# Designing a nanobody against a bacterial DUF1476 protein

This site on a bacterial DUF1476 domain-containing protein poses a problem of mixed chemistry. Its helices present hydrophobic side chains among charged ones, many of them acidic, so a binder has to cover an oily patch while accommodating groups that are costly to take out of water.

Target sequence: MSLDEFREREKAFEAKYLHDEELVFKIKIKQNRLFAAWAADLLGYKHKKAEDYINKIILIDLQQNKGETVLQTIILHLKEAKVQISEHRIHKEFERFYDLAHKAIMEKEEV

Starting nanobody: EVQLVESGGGTVQPGGSLRLSCEVSGTFFRILFVGWDRQAPGKQRELVATIIGRTYILYADSVKGRFAISRDKDKNTVYLEMNNLKPEDTAVYYCDVLSFNIVEIKLRRSWGQGTQVTVSS

A model of the two together, with the target as the first chain:
């Protein structure tokens, strides 16, 4: 292995590691935005009220108060509003939004 | 490790203004978000303003329209312009940063030492 080949492998390894945790953060934010938008629709929020709801959810996520997660918060909001949806279905939607967010973020990083 | 130095706190009358600054320094890091938390005595710490990435700005409802967060990209300095201050804004304000250390390949959340803001007549 030449010095140039060795340096390129080290640079590629560092670039991969550099992106993994950054991408996890970006994916989490995107997932939570998509999930909050889905919940806002079920709550009947439109336009500015929907955007305000999404933004509040993201702010909660960043505060990282003890015991409070976006998933638990949205489950509570849907139950308090008497939305006809099971907790199992809410969890499945949260997982689906992870997959969508992952795909979306990875496609943007490719551009 | 990044280091955070807040400044600009003080005592003002209701309706007054203050500008907080946070200088973010260190090597081998990249900032993922910056923000300002506050904590009044006996209350939970509250994130009141944040910039996520470059352009996604959020405010707590209690300060929306009165506070403005900004960032000087050349100096890695974060500002909080606080206008129309109210007694309930009295708190210690902390710079709040999520950074990525490119040597450790690790996310780290850091808070400054805090700067006191007191709003009293």

Numbering runs sequentially along each chain and follows no antibody scheme. Residues belong to the binder unless identified as the target's. All structures and effects on binding are computed, and none has been tested experimentally.

At the start, Leu32, Phe33, Ile52 and Leu98 gather around target Phe25. CDR2 also meets target Arg33, Asn55 and Ile58, while CDR3 runs past target Tyr17, Leu18, Glu21 and Glu22. Each design is built from the reference, meaning the best design so far, and is compared with it.

## The hydrophobic patch and its surroundings

Design 1 changes isoleucine 52 to phenylalanine, leucine 98 to methionine and leucine 107 to tyrosine. The prediction is that binding goes down. In the reference, Ile52 rests against target Phe25 and Leu62, Leu98 against target Phe25, and Leu107 against target Glu21, to which it also makes a backbone hydrogen bond. The variant cannot be placed reliably. The two new rings may crowd the interface, but no single change can be blamed.

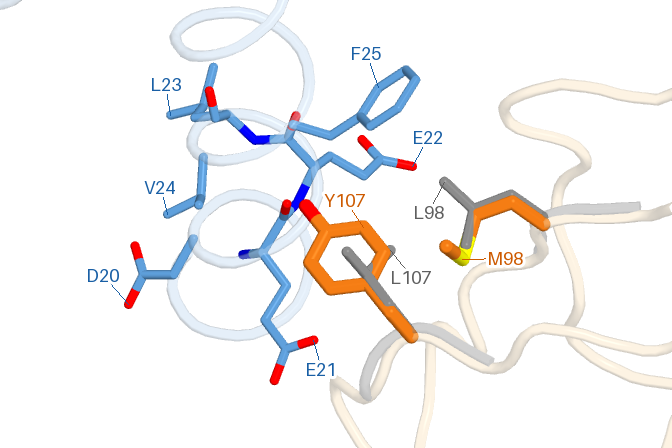
Leucine 107 to tyrosine and leucine 98 to methionine are overlaid on the earlier pose near target Glu21 and Phe25, with old side chains gray, new ones orange and target residues blue. The close-ups each come from a single predicted structure, whose polar contacts are dashed; a bond that most other predictions lack is treated as absent in the text.

Design 2 changes leucine 58 to histidine, tyrosine 59 to tryptophan and lysine 106 to histidine. Predicted recognition of the target is far poorer than in the reference. Leu58 lies against target Asn55 and Ile58, whereas Tyr59 and Lys106 only graze target Leu59 and Glu21, respectively. No dependable pose emerges. A polar ring in place of the packed leucine is one plausible cause.

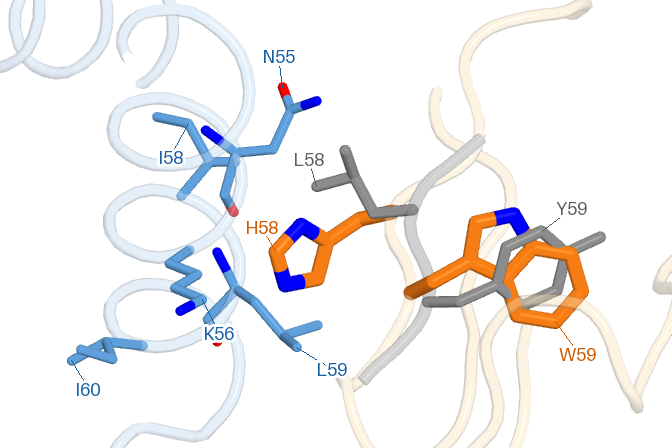
Leucine 58 to histidine and tyrosine 59 to tryptophan are overlaid on the earlier pose beside target Asn55, Ile58 and Leu59.

Design 3, valine 34 to isoleucine, is predicted to preserve affinity. Neither side chain at this CDR1 position keeps a contact with the target, which may be why the extra carbon matters little. Elsewhere, Ile105 gains packing against target Glu14 without evident benefit. The starting nanobody remains the reference.

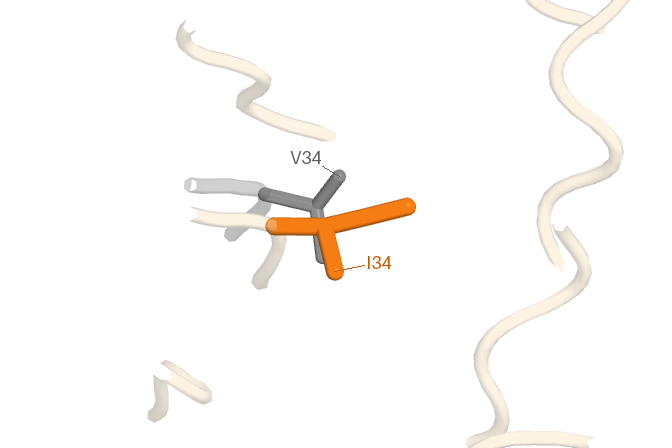
Valine 34 to isoleucine is shown with no target residue near enough to draw.

## The acidic stretch and the CDR2 flank

Design 4 changes isoleucine 105 to arginine. Relative to the reference, it is predicted to favor complex formation strongly. Ile105 packs against target Tyr17, while Arg105 instead forms a salt bridge with target Asp20. A long, positively charged side chain suits a stretch of three consecutive acidic residues, and that complementarity likely explains the gain. This design becomes the reference.

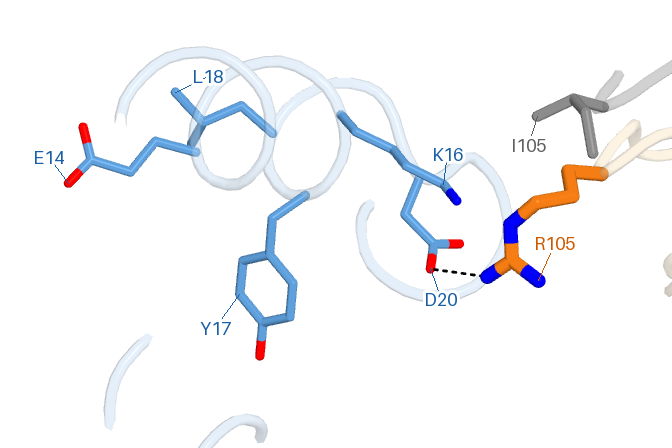
Isoleucine 105 to arginine is shown with target Tyr17, Leu18 and Asp20.

When design 5, tyrosine 56 to tryptophan, is modeled, the stability of the complex is essentially unaffected. Tyr56 in CDR2 leans on target Arg33 and Ile58 and hydrogen-bonds to target Asn55. Trp56 does the same and also reaches target Ile29, while Lys106 gains packing against target Glu21. Either ring appears adequate, and the change is not kept.

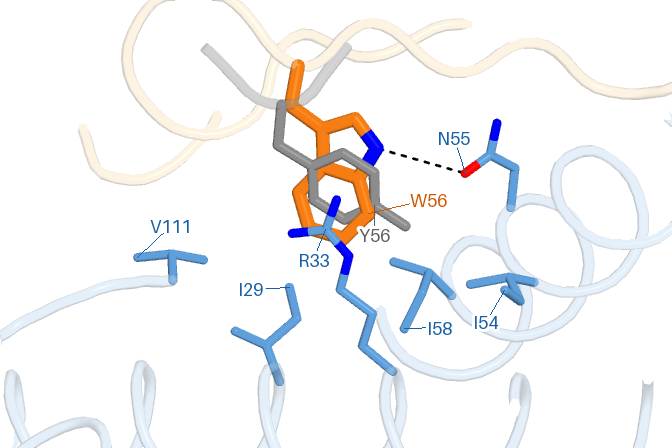
Tyrosine 56 to tryptophan is shown among target Ile29, Arg33, Asn55 and Ile58.

Design 6, leucine 107 to valine, is expected to make little difference to binding. Val107 retains both the packing and the backbone hydrogen bond with target Glu21, suggesting that leucine's length is unnecessary. In the framework, Leu47 trades a backbone hydrogen bond to target Gln63 for packing against it. The reference keeps Leu107.

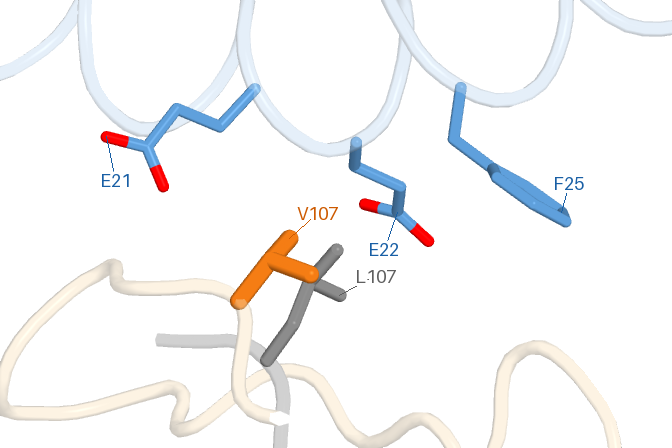
Leucine 107 to valine is shown beside target Glu21, Glu22 and Phe25.

Design 7 changes leucine 32 to isoleucine, tyrosine 56 to asparagine and leucine 98 to arginine. Here predicted binding falls sharply. Both leucines contact target Phe25 in the reference, and Leu32 also meets target Glu22. The variant has no trustworthy pose. Arg98 would bring charge into a hydrophobic cluster, and Asn56 lacks the ring that covers target Arg33 and Ile58, so either could contribute.

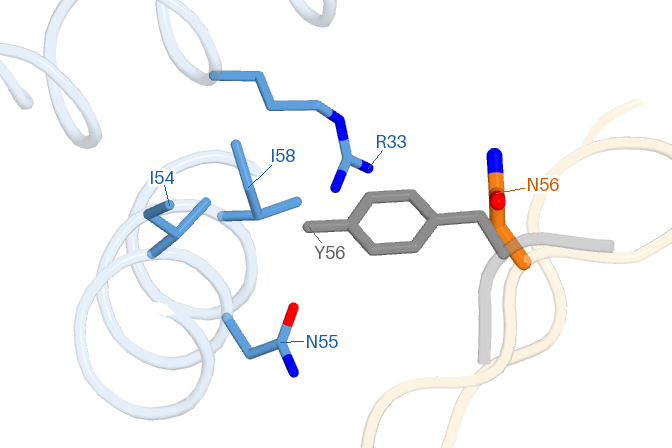
Tyrosine 56 to asparagine is shown with target Arg33, Asn55 and Ile58.

In design 8, valine 103 to isoleucine, predicted recognition about equals that of the reference. This CDR3 position has no persistent target contact with either residue, so the added bulk seems to have nothing to engage. The change is dropped.

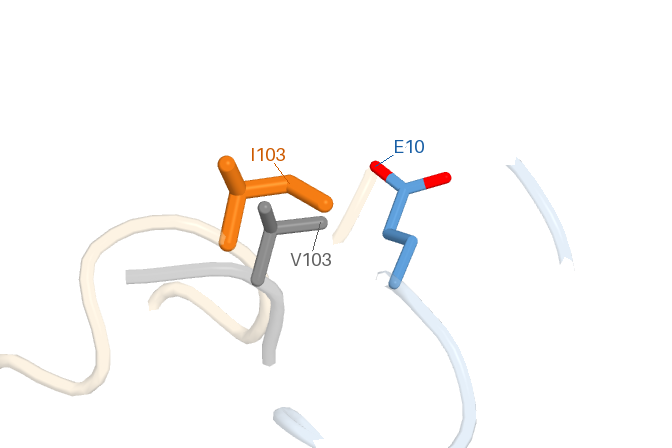
Valine 103 to isoleucine is shown near target Glu10, with the old binder overlaid on the new pose.

## Around target Phe25, Ile58 and Leu62

Design 9 changes isoleucine 52 to leucine, phenylalanine 100 to isoleucine and arginine 109 to tyrosine. It is predicted to lower affinity greatly. In the reference, Ile52 spans target Phe25 and Leu62, Phe100 lies against target Glu22, and Arg109 hydrogen-bonds to the backbone of target Leu62. The variant's placement is uncertain, so altered packing cannot be separated from a possible loss of that bond.

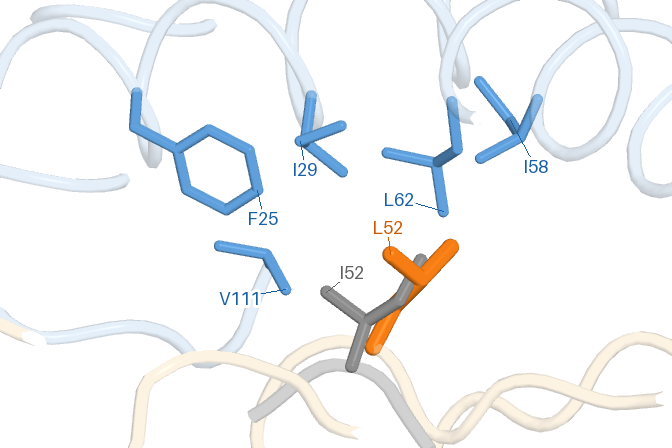
Isoleucine 52 to leucine is overlaid on the earlier pose near target Phe25, Ile29 and Leu62.

Design 10 changes isoleucine 52 to valine, lysine 106 to glutamate and arginine 109 to alanine. Compared with the reference, it is computed to disfavor complex formation strongly. Lys106 forms a salt bridge with target Glu21 in this reference, and glutamate would put like charges together. Val52 offers less surface to target Phe25 and Leu62, and alanine has no side-chain donor for the target backbone. Without a reliable pose, all three explanations remain open.

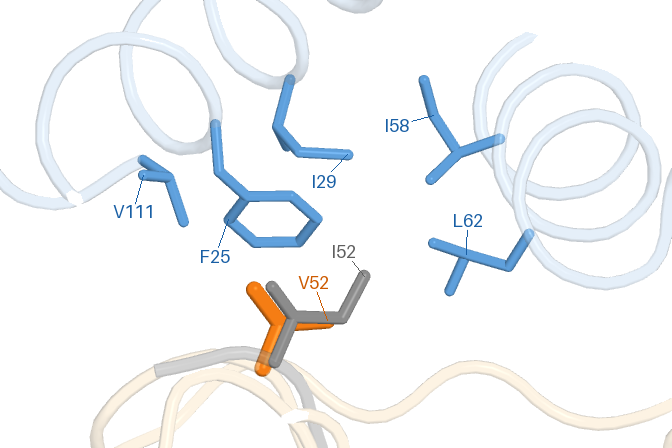
Isoleucine 52 to valine is overlaid on the earlier pose near target Phe25, Ile58 and Leu62.

Modeling design 11, tyrosine 56 to leucine, gives a less stable complex. Leu56 still touches target Arg33 but loses the packing against target Ile58 and the hydrogen bond to target Asn55. Hydrophobicity alone seems a poor substitute for a broad ring bearing a polar group.

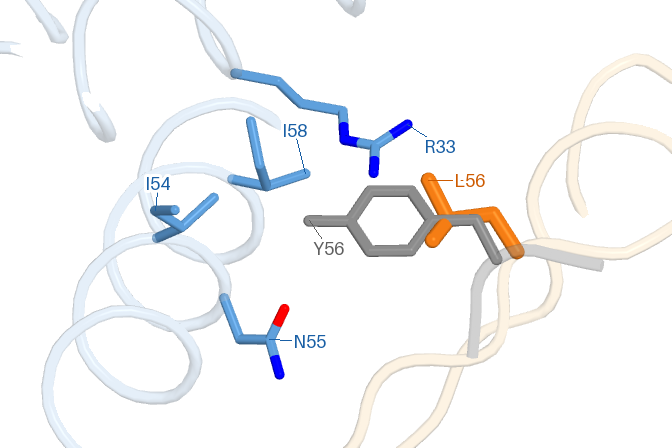
Tyrosine 56 to leucine is shown with target Arg33, Asn55 and Ile58.

Design 12, leucine 98 to threonine, is expected to impair binding severely. Leu98 sits against target Phe25, and with this one replacement the nanobody no longer finds a convincing pose. Threonine is shorter, branches nearer the backbone and carries a hydroxyl, so it probably covers the target's ring poorly. Design 4 is still the reference.

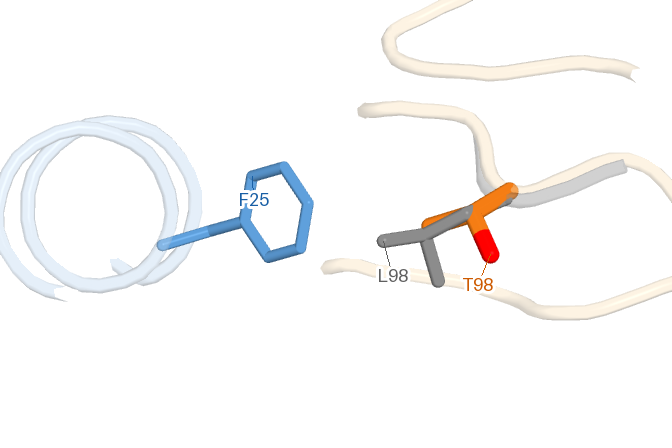
Leucine 98 to threonine is overlaid on the earlier pose beside target Phe25.

## Along the target helix from Glu21 to Arg33

Design 13 changes phenylalanine 28 to glycine, valine 34 to isoleucine and lysine 106 to arginine. The prediction is that binding goes up. Positions 28 and 34 make no lasting target contact before or after, and Arg106 packs against target Glu21 where lysine formed a salt bridge. These contacts do not explain the gain. Ile34 alone is neutral in design 3, on an earlier reference, and the other two changes are not isolated. All three carry forward into the new reference.

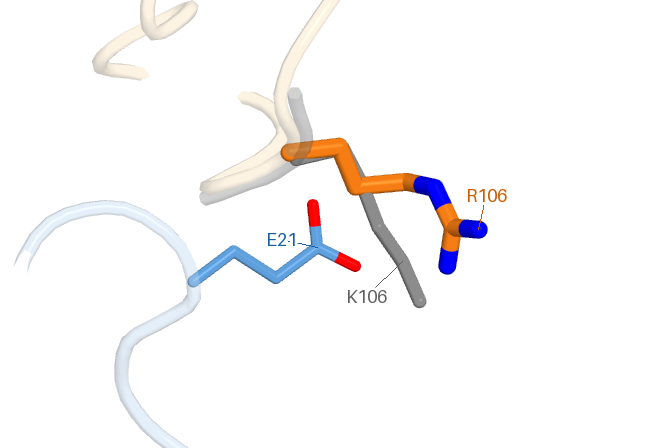
Lysine 106 to arginine is shown beside target Glu21.

Design 14 changes leucine 32 to glutamate, arginine 106 to histidine and leucine 107 to tyrosine. Computed recognition is much poorer than in the reference. Leu32 contacts target Glu22 and Phe25, while Arg106 and Leu107 both meet target Glu21. The variant has no well-defined pose. Glutamate looks ill suited to a place between an acid and an aromatic ring, though the CDR3 changes may share the cost.

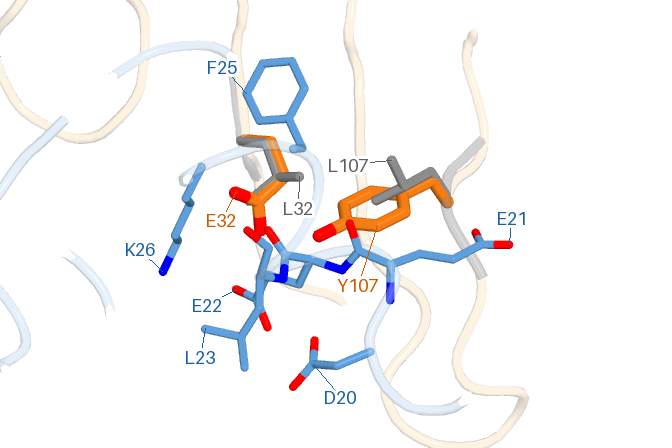
Leucine 107 to tyrosine and leucine 32 to glutamate are overlaid on the earlier pose near target Glu21, Glu22 and Phe25.

Design 15 applies tyrosine 56 to tryptophan to the current reference and is predicted to preserve affinity. As in design 5, tryptophan maintains the contacts with target Arg33, Asn55 and Ile58 and adds target Ile29. Touching more of the target again brings no clear advantage, and Tyr56 stays.

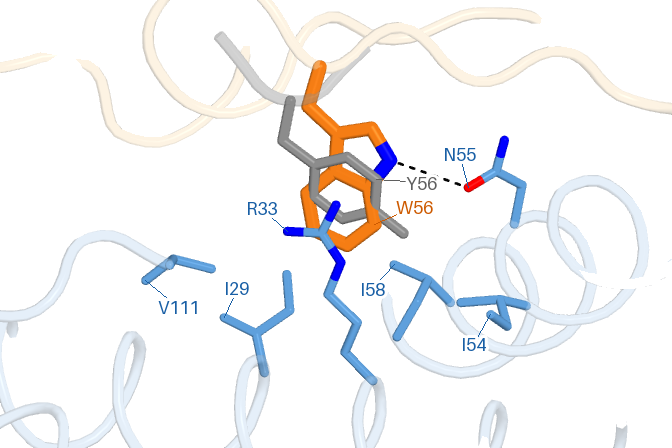
Tyrosine 56 to tryptophan is shown with target Ile29, Arg33, Asn55 and Ile58.

Design 16 changes leucine 32 to asparagine, arginine 105 to serine and arginine 106 to tyrosine. Relative to the reference, it is predicted to disfavor complex formation strongly. Asn32 still packs against target Glu22 and Phe25 and adds a hydrogen bond to the former. Arg105 only brushes target His19, Asp20 and Glu21 in this reference. Ser105 and Tyr106 scarcely reach target Glu21, so the packing supplied by Arg106 is gone.

Elsewhere, Leu47 loses its backbone hydrogen bond to target Gln63, and Tyr56 its contact with target Ile58. Removing two positive charges near an acidic surface may contribute, as may a polar amide beside target Phe25.

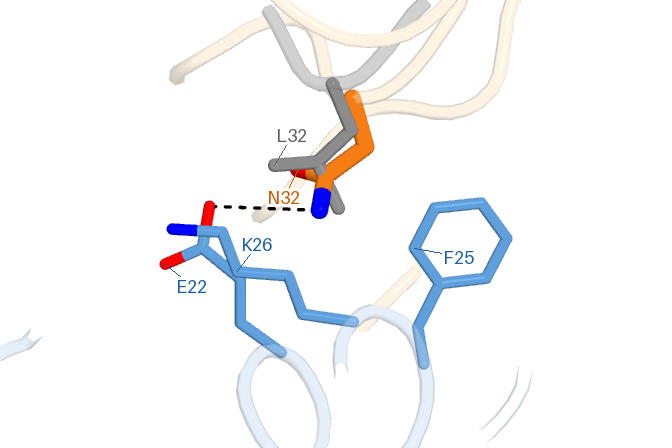
Leucine 32 to asparagine is shown with target Glu22, Phe25 and Lys26.

When design 17, tyrosine 56 to isoleucine, is modeled, the complex is destabilized. Ile56 keeps only the packing against target Arg33, giving up hydrogen bonds to target Arg33 and Asn55 and contact with target Ile58. Together with the leucine and tryptophan results, this suggests a preference for an aromatic side chain that can hydrogen-bond.

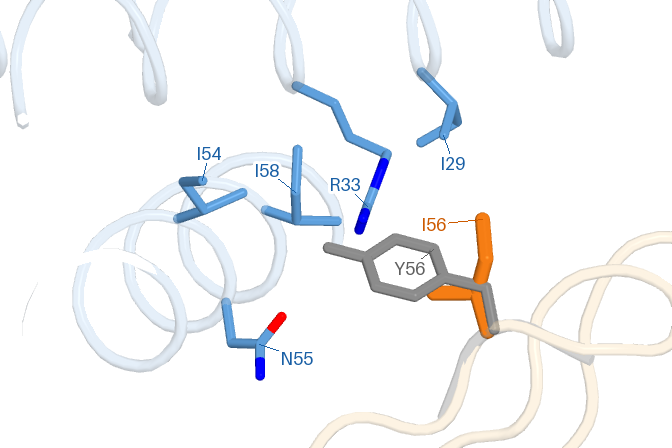
Tyrosine 56 to isoleucine is shown among target Ile29, Arg33, Asn55 and Ile58.

## The binder's arginines and their partners

Design 18 changes phenylalanine 100 to leucine, arginine 106 to glutamine and arginine 109 to tryptophan. It is expected to impair binding greatly. The original residues engage target Glu22, Glu21 and the Leu62 backbone, respectively. The new contacts cannot be read with confidence, but lost positive charge and a bulky ring at position 109 are both possible causes.

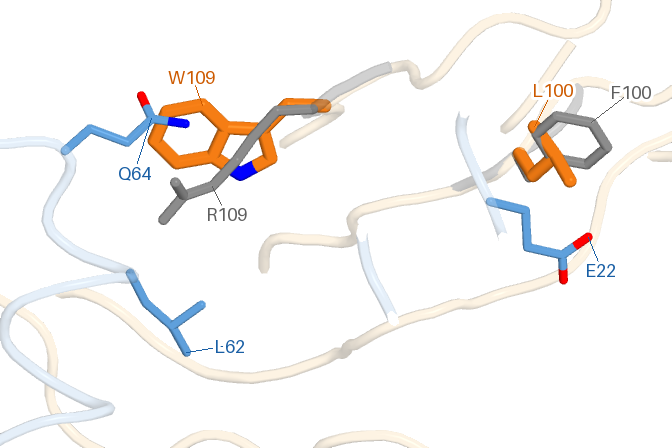
Arginine 109 to tryptophan and phenylalanine 100 to leucine are overlaid on the earlier pose near target Glu22, Leu62 and Gln64.

Design 19 changes arginine 30 to leucine, arginine 54 to leucine and leucine 98 to methionine. Predicted binding drops steeply. Arg30 and Arg54 form salt bridges with target Glu22 and Glu110, respectively, which leucine cannot do. Methionine may also fit target Phe25 less well. No reliable pose is found, and the effects cannot be separated.

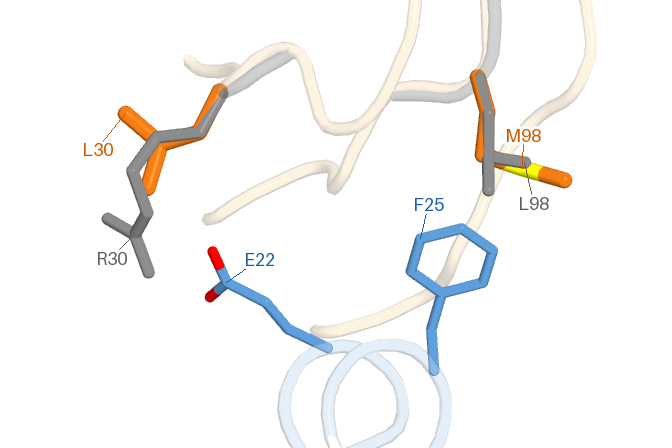
Arginine 30 to leucine and leucine 98 to methionine are overlaid on the earlier pose beside target Glu22 and Phe25.

## The whole interface

The best design overall is design 13, which has a confidently modeled interface and is predicted to bind far better than the start. It combines phenylalanine 28 to glycine, valine 34 to isoleucine, isoleucine 105 to arginine and lysine 106 to arginine.

Final sequence: EVQLVESGGGTVQPGGSLRLSCEVSGTGFRILFIGWDRQAPGKQRELVATIIGRTYILYADSVKGRFAISRDKDKNTVYLEMNNLKPEDTAVYYCDVLSFNIVERRLRRSWGQGTQVTVSS

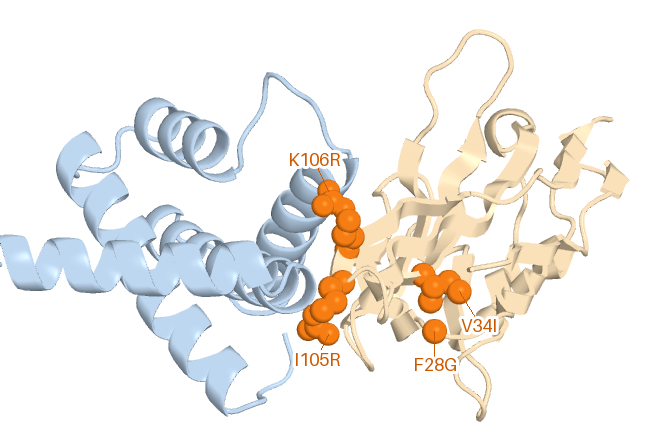
The final complex is shown with the target pale blue, the binder pale orange and side chains that differ from the start as orange spheres.

The predictions favor a hydrophobic center, with Leu32, Phe33, Ile52 and Leu98 around target Phe25, and Phe33, Leu47 and Ile52 against target Leu62. The evidence is most direct for Leu98. Alongside, Leu58 covers target Asn55, Ile58 and Leu59, and position 56 does best with a hydrogen-bonding aromatic, either tyrosine or tryptophan. Position 107 accepts leucine or valine, both keeping the backbone bond to target Glu21.

Around that center, the predictions favor positive residues facing the target's acids. Arg105 gives the only gain traced to a single change, although its salt bridge does not persist in the final model. Arg106 lies against target Glu21, and Arg30, Arg54 and Lys64 pair with target Glu22, Glu110 and Asp52. Asp61 pairs with target Lys56, and Arg109 holds the backbone of target Leu62.

The predictions argue against threonine at position 98 and aliphatic residues at position 56. Less directly, since the changes come in groups, they also argue against placing charge beside target Phe25 or stripping arginines from the rim of the interface.